# Side-chain substitutions in a minibinder against a DGQHR domain-containing protein

The site addressed here, on a DGQHR domain-containing protein from Pseudomonadota, poses a mixed chemical problem. A binder must cover a helical surface rich in leucine and isoleucine while accommodating the prolines, charged side chains and exposed backbone around it. All structures and binding outcomes described here are computational predictions, and none is measured.

Target sequence: MPSTDSLSFFAVQAKQSSEHTVLTFAARAADVLRFALIDRIGRDAQGELSGFQRPQVAAHIREIRDYLEKPDAVLPNPIVVAFTEQTNVEDLGNGTVRLTIDMSQGVPGLVVDGQQRLTALSEVDRDFQVFVSALICRDEAELRRQFVLINNTKPLPKSLIYELLPSVNDLPPRLSRRSVAADLTARLNFEHTALQGYIKQHTQPDGIIADTVVQKIIMESLTNGVMRELIDTPRGRDRCVRLVSNFFEAVKKVFPEAWHGQKPATSRLLHGAGIQAMGDVMEVLAARMDAKSVEDFREGLECLKGRTAWTGGEWEIGGEIRRWNSLQNVNRDIALLKHYLVSIVKADLRKRARIAPTPLFEQAEGA

Starting sequence of the 71-residue binder: MTDKEILLEYVRNGQFQQAAEHMFDVAEKPGAVETIRDFLRALTPDELEQFVQYVEDSNERYVREGRRKED

The two are predicted to dock like this:
Amino acid sequence: MPSTDSLSFFAVQAKQSSEHTVLTFAARAADVLRFALIDRIGRDAQGELSGFQRPQVAAHIREIRDYLEKPDAVLPNPIVVAFTEQTNVEDLGNGTVRLTIDMSQGVPGLVVDGQQRLTALSEVDRDFQVFVSALICRDEAELRRQFVLINNTKPLPKSLIYELLPSVNDLPPRLSRRSVAADLTARLNFEHTALQGYIKQHTQPDGIIADTVVQKIIMESLTNGVMRELIDTPRGRDRCVRLVSNFFEAVKKVFPEAWHGQKPATSRLLHGAGIQAMGDVMEVLAARMDAKSVEDFREGLECLKGRTAWTGGEWEIGGEIRRWNSLQNVNRDIALLKHYLVSIVKADLRKRARIAPTPLFEQAEGA
Amino acid sequence: MTDKEILLEYVRNGQFQQAAEHMFDVAEKPGAVETIRDFLRALTPDELEQFVQYVEDSNERYVREGRRKED
Repeated sequence: MPSTDSLSFFAVQAKQSSEHTVLTFAARAADVLRFALIDRIGRDAQGELSGFQRPQVAAHIREIRDYLEKPDAVLPNPIVVAFTEQTNVEDLGNGTVRLTIDMSQGVPGLVVDGQQRLTALSEVDRDFQVFVSALICRDEAELRRQFVLINNTKPLPKSLIYELLPSVNDLPPRLSRRSVAADLTARLNFEHTALQGYIKQHTQPDGIIADTVVQKIIMESLTNGVMRELIDTPRGRDRCVRLVSNFFEAVKKVFPEAWHGQKPATSRLLHGAGIQAMGDVMEVLAARMDAKSVEDFREGLECLKGRTAWTGGEWEIGGEIRRWNSLQNVNRDIALLKHYLVSIVKADLRKRARIAPTPLFEQAEGA
Repeated sequence: MTDKEILLEYVRNGQFQQAAEHMFDVAEKPGAVETIRDFLRALTPDELEQFVQYVEDSNERYVREGRRKED
């Protein structure tokens, strides 16, 4: 009997998107391994997970395998597989189809979910059937998009942990600065400040600026900026809250249309990239012109008017032209935006110093 | 076992992924803030450092792999 390079299944189709065919059927785990690849570039294909995750992934696979040795074991959750080509779907009526999977040109499918269960099943000597949810995509780009969307698990609760650190007494040194930043961020959100109600916290989700973004600008200031010395002065935390509030009040005055009635999707000023970049502008103004008041910051920000693309137009940064909303909350884009804004501010401060009879940053009476 | 006891057992056994996943379940319940705060307070500085480092590394990996669109 010739071994065929195809498998056929009776499946049930779910109507969802006109751009996709969504099917479910039962198959032997061994047959799934013949028509679908476990993506080796994922957790296993990198050759190394983080030290903490590598033992846990292997341990979880062992736990599933140990469970599968029980005579009453069940795995009711489907294995999700995506295809682009090498399939044929014959309509049989009443929402049923015949799916034929052609493996003659290589393995046609990609396992999108259930990799650990399928790996555990490959290691046991059982004829075990699983449900398969099959997604037939029109091309490789769509398959890759669906892989990312389906594998988007819940983010781990980093923001909630950070928010609660101020209530923990014996913090390791690294987390102590995060704890201070989280405390000041909460104060900016709840007290009468320029950022009151703007900050999205896990326990107060009404805001539009992620609390971790605000924490990051404060941590940078505590480490390498004006807050490093300010925090340890009398009422230092109060002064740090007031400094940030005064700065963002000035931002609102200079860029009112980019701030009021806006959200991160409609204004890069409220976006994580804009907030972090403006954190560096605050540092420059605080250090080089001893800016403290709303008016100090407003005066220092004036040079940026007409030189930004917060809500439209284009940025000229990094030797290229970028659409206003192409800047993302990623290290490269943040660094480019920081350098662009800070360069303008520093150039303005140098220009003002050449005009003044006494340099602004060397005046003893300016202390 | 209480949610706090479950979380502590996971962290102390080195099962950080399970602890983090259980925190999501806890976060959806009434009294979540108090429960998670009491859990964090019960960890030693070394345990807290290891657990927080795990969560940070996991979140950075998700961003790097394109599994999460916002930081």

In the starting model, binder residues M23, F24, I36, L40, L48, F51, V52 and V55 cover a nonpolar surface that includes target L156, L160, I161, L164 and L175. Binder E49 and E56 form salt bridges with target R174. Each variant is built on and compared with the working design, the best design up to that point.

## Q15M

Q15M is predicted to leave the binder about as sticky toward the target as before. Neither side chain holds a steady target contact from this loop position, although the pose shifts and binder I6 meets target F52. Q15 is retained.

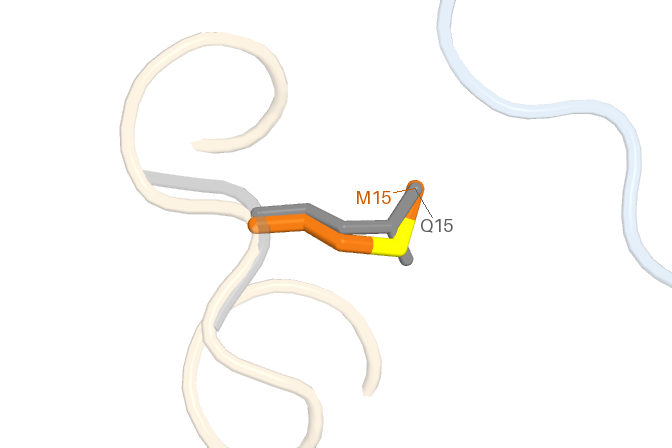
Q15M, with the old side chain in gray and the new in orange; target residues, blue in the close-ups, are too distant to appear here. Throughout, dashed lines are the polar contacts of just the one model drawn; the text goes by what most predictions agree on, which may be fewer bonds.

## V33I

With V33I in the binder, the target is expected to find it a tighter partner. On helix 3, valine grazes target L164 and T203, whereas isoleucine grazes L160 and L164. The pose shifts, bringing binder V55 against target L156. The extra carbon may suit this leucine-rich patch, but its contacts are light, so the benefit could be indirect. V33I enters the working design.

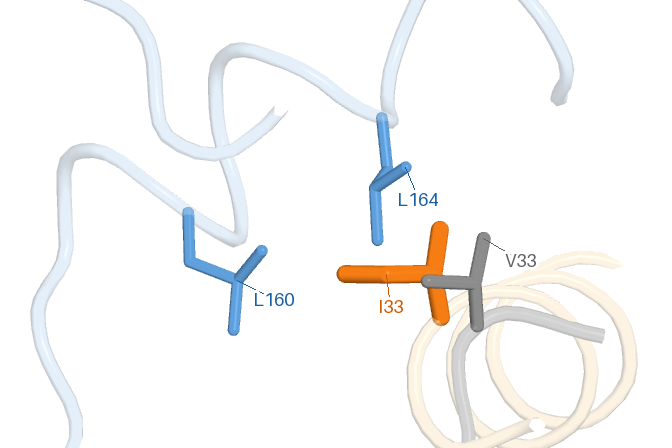
V33I beside target L160 and L164.

## D25G and E70R

Together, D25G and E70R are neutral for predicted binding. Binder position 25, on helix 2, has no stable target contact in either form. In a shifted pose, R70 lies against target N329 and hydrogen-bonds to its backbone, contacts that E70 lacks, and the backbone of binder D71 also bonds to N329. Ordering a chain end may cost as much as such bonds return. Neither substitution is kept.

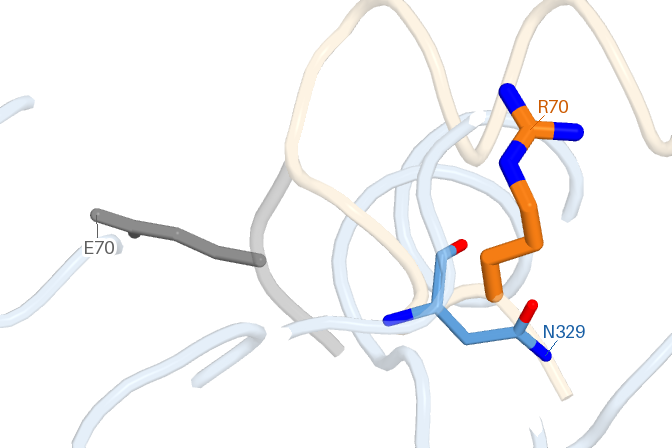
E70R with target N329.

## F51I and D71H

The variant carrying F51I and D71H is modelled as affinity-preserving. On helix 4, isoleucine loses the contact that F51 makes with target L156, while terminal position 71 is unengaged before and after. As the binder moves, its R37 and V55 gain target L164 and I161, respectively, perhaps offsetting losses that include the hydrogen bond from binder N59 to the target L156 backbone. The working design is unchanged.

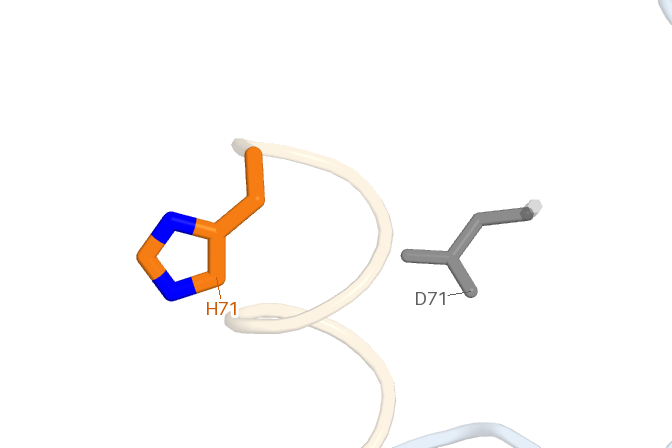
D71H, with no target residue near enough to draw.

## E9A

The computed verdict on E9A is that it is inconsequential. Neither residue engages the target steadily from helix 1. The altered pose adds nonpolar contacts with target L160 and I161 but drops the bond from binder N59 to the target L156 backbone. E9 stays.

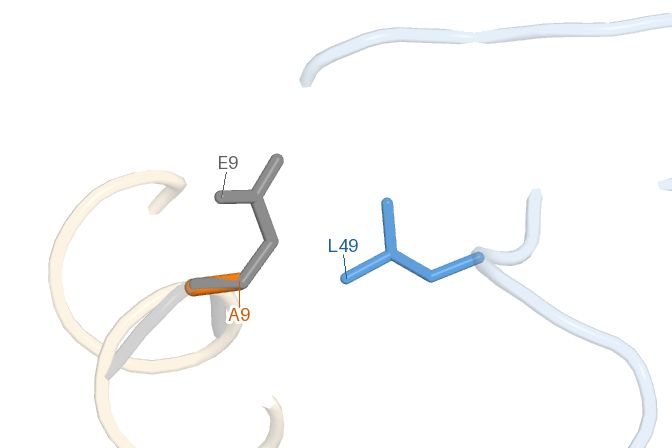
E9A with target L49.

## R37F

Relative to the working design, R37F weakens the predicted association. Both side chains rest on target S167 from helix 3, but the pose changes and binder R41 loses its packing against that serine. A rigid ring may suit this small polar residue less well than a flexible arginine does. The substitution is set aside.

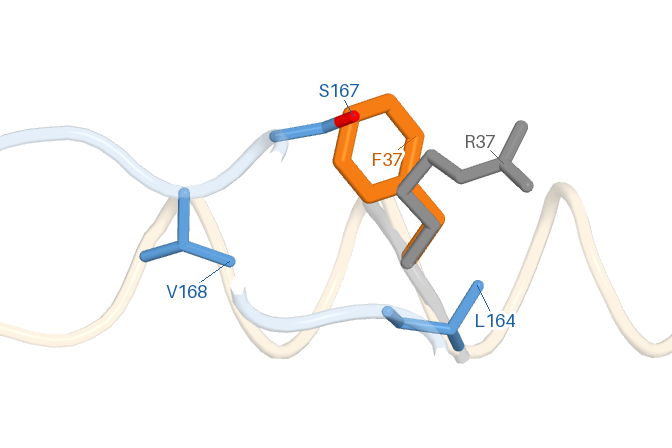
R37F near target L164, S167 and V168.

## F24A and A32S

F24A with A32S renders the binder stickier toward the target in the model. On helix 2, F24 lies against target K154 and P155, whereas A24 meets P157. Binder loop position 32 has no persistent contact either way. In the new pose, binder I33 reaches target H202, binder F51 and V55 reach target I161, and binder N59 stops packing against target K158. Removing the ring may let the helices settle more favorably, but neither substitution is tested alone. Both are carried forward.

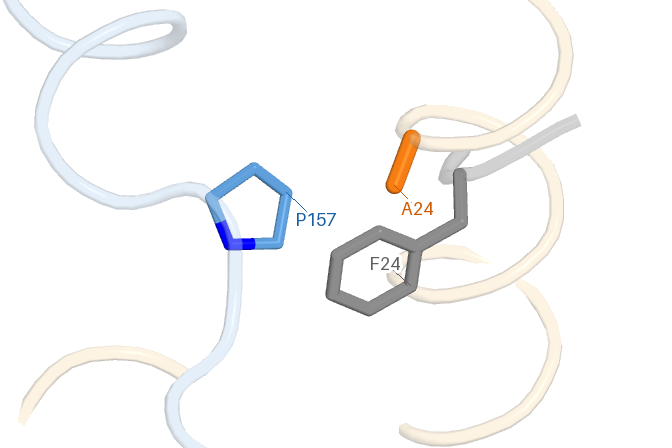
F24A beside target P157.

## P45F and L48Y

If P45F and L48Y are introduced, the target is predicted to find the binder a far looser partner. On helix 4, position 45 exchanges target D170 for P173 while keeping P172. Binder L48 touches target L175, and tyrosine extends to L165, V168, L171 and P172 as well. The binder shifts, and its R41 and N59 lose packing contacts. Tyrosine may crowd a nonpolar recess or bury its hydroxyl there, and losing proline may disturb the start of the helix, but the effects cannot be separated. Both are dropped.

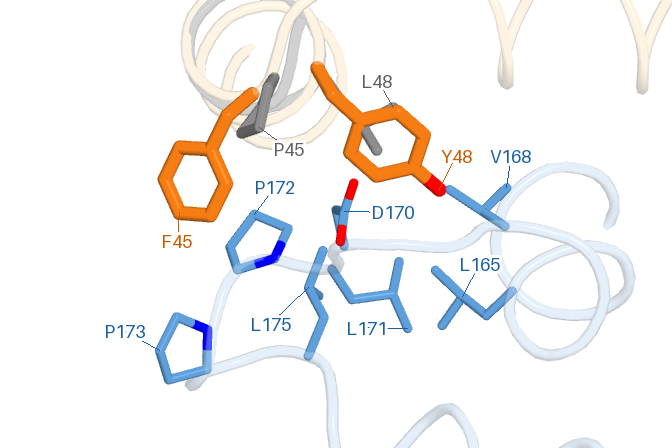
L48Y and P45F among target L165, V168, D170, L171, P172, P173 and L175.

## E49Q and V52F

The pairing of E49Q and V52F is strongly unfavorable for computed binding. Neutral glutamine loses the salt bridge from binder E49 to target R174 and only brushes P172 and R174. Binder V52 rests on target L175, while phenylalanine also reaches I161, Y162 and L165. The displaced pose separates binder L48 from target L175, although binder E28 gains a salt bridge with target K154. Lost charge pairing, excess bulk or both could be responsible. Neither substitution is adopted.

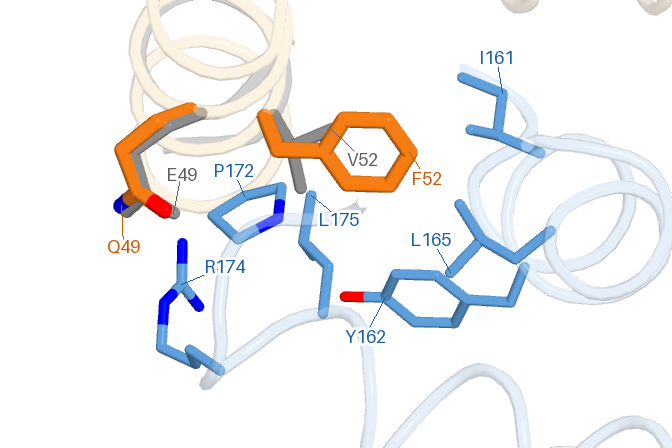
V52F and E49Q with target I161, Y162, L165, P172, R174 and L175.

## A24G and R41K

The variant with A24G and R41K is classed as preserving predicted affinity. The pose shifts, and glycine keeps only a trace of alanine's contact with target P157. Lysine, on helix 3, still meets target V168 but gives up arginine's packing against S167 and its hydrogen bond to that residue's backbone. These interactions appear dispensable here. A24 and R41 remain.

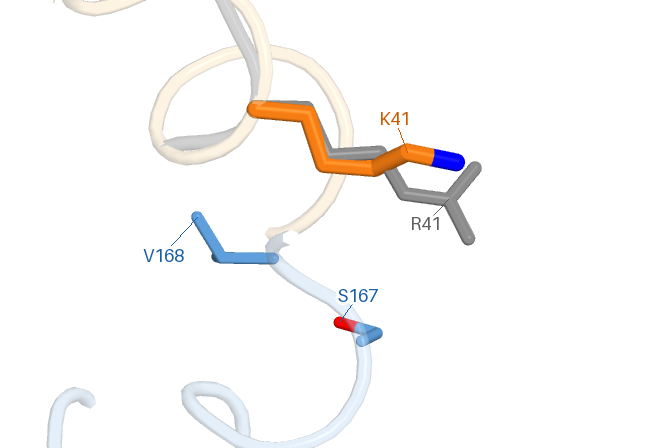
R41K with target S167 and V168.

## I36P

Compared with the working design, I36P strengthens the modelled association. Isoleucine sits against target L164, which proline scarcely reaches, so the local contact does not explain the gain. In the shifted pose, the backbone of binder K29 hydrogen-bonds to target H202 and binder P30 meets target P205. Binder M23 trades target P157 for L156, and binder F51 and Y54 lose contacts. Proline restricts the backbone and often disrupts helices, but in the early part of helix 3 it may steer the preceding loop toward the target. I36P joins the working design.

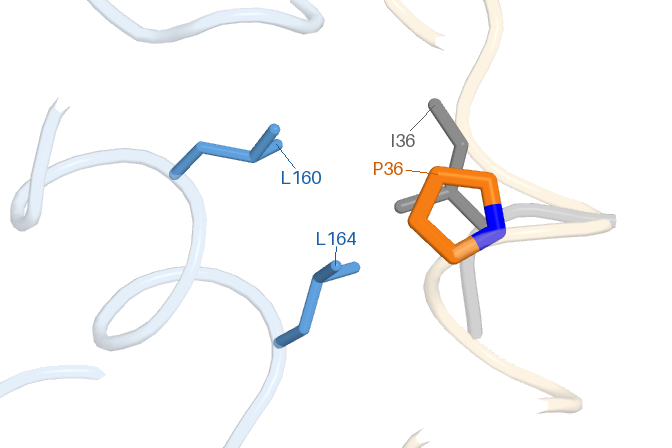
I36P beside target L160 and L164.

## R67E

R67E makes the binder neither appreciably more nor less sticky in the prediction. The charge reversal removes a salt bridge with target D113 and a hydrogen bond to the target I150 backbone, leaving glutamate without a steady partner as the pose moves. Polar contacts from this terminal loop may be worth little in competition with water. R67 is retained.

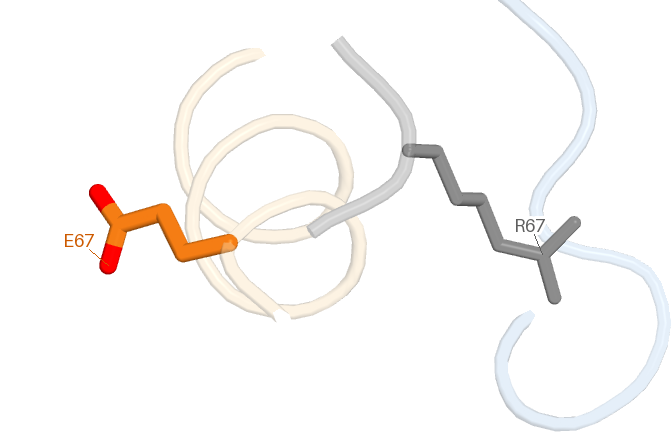
R67E, with no target residue within drawing distance.

## E21P

With E21P installed, the target is expected to find an essentially unchanged partner. Proline keeps glutamate's packing against target R54 and adds a hydrogen bond to it through the binder backbone. Binder F51 and V55 gain target I161, while binder K29 and P30 lose target H202 and P205, so the changes may cancel. E21 stays.

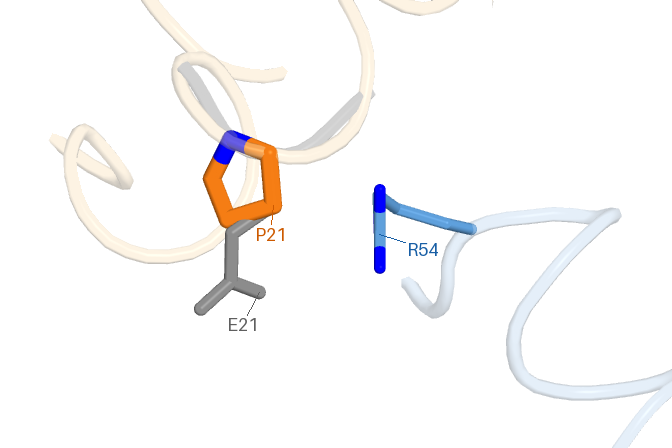
E21P with target R54.

## S58L

S58L is judged inconsequential for predicted binding. Serine on helix 4 skims target P155, whereas leucine lies against V148, and binder Y10 and H22 pick up target R54. The contacts do not explain why this added packing brings no benefit. The substitution is not kept.

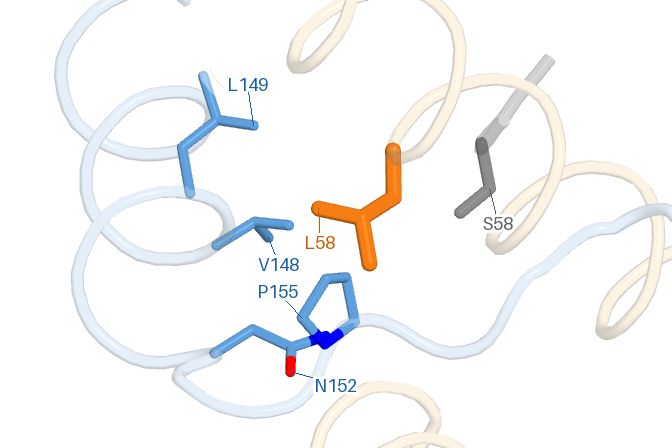
S58L near target V148, L149, N152 and P155.

## R41V

Against the working design, R41V leaves the computed association about the same. Valine preserves packing with target S167 and V168 but cannot hydrogen-bond to the S167 backbone as arginine does. Like the earlier lysine variant, this suggests that the bond contributes little. R41 remains.

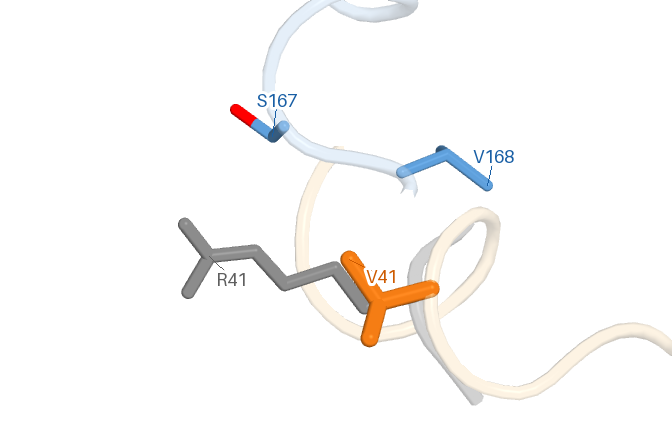
R41V with target S167 and V168.

## A20G

A20G is neutral for modelled binding. Alanine on helix 2 rests on target L156, while glycine only brushes L156 and P157. Binder Q17 gains target L156 as binder M23 and F51 lose it, and binder M23 and A24 gain target P157. Binder N59 also loses its bond to the target K158 backbone. Neighboring residues seem to compensate for the missing methyl group, and A20 is retained.

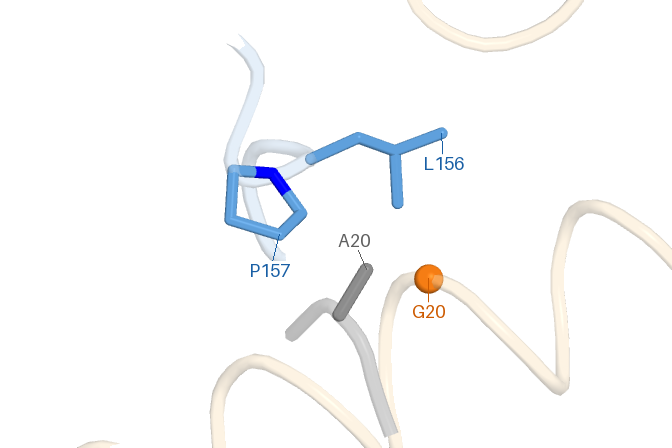
A20G beside target L156 and P157.

## The final design and what the target favors

The best design overall carries F24A, A32S, V33I and I36P, and is predicted to bind far better than the starting design.

Final sequence: MTDKEILLEYVRNGQFQQAAEHMADVAEKPGSIETPRDFLRALTPDELEQFVQYVEDSNERYVREGRRKED

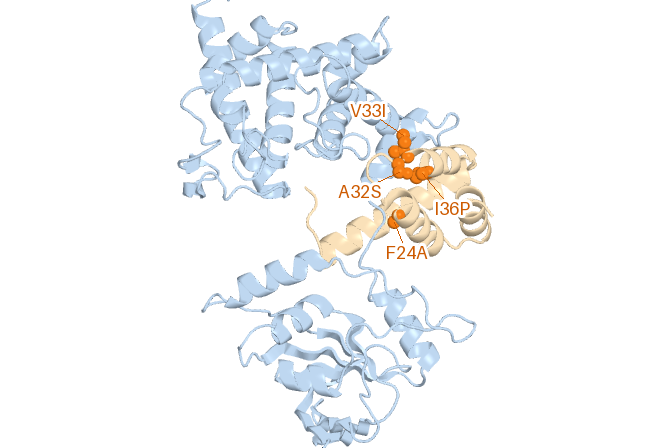
The final complex, with the target in pale blue, the binder in pale orange and side chains that differ from the start as orange spheres.

The predictions favor a nonpolar center built largely from medium-sized side chains. In the confidently modelled final interface, binder M23, I33, L40, F51 and V55 cover target L156, L160, I161 and L164, while binder P45, L48 and V52 cover target P172 and L175. Alongside them, the acidic binder residues E49 and E56 pair with target R174, and E56 also hydrogen-bonds to target Y162. Binder N59 and Y62 supply hydrogen bonds to the target backbone. Several of these positions are never varied, so their roles rest on the modelled contacts alone.

The favored binder also combines a small residue at 24 with serine at 32, isoleucine at 33 and proline at 36, in a pose where the backbone of loop residues 29, 31 and 32 bonds to target H202. Binder position 41 accepts several side chains, and the substitutions tried at 9, 15 and in the C-terminal tail make little predicted difference. The predictions argue against phenylalanine at 37, aromatic residues at 45 and 48 together, and a neutral residue at 49 combined with a ring at 52. Near target L175, they favor compact aliphatic side chains with the neighboring proline and acid intact, even though larger rings touch more of the target.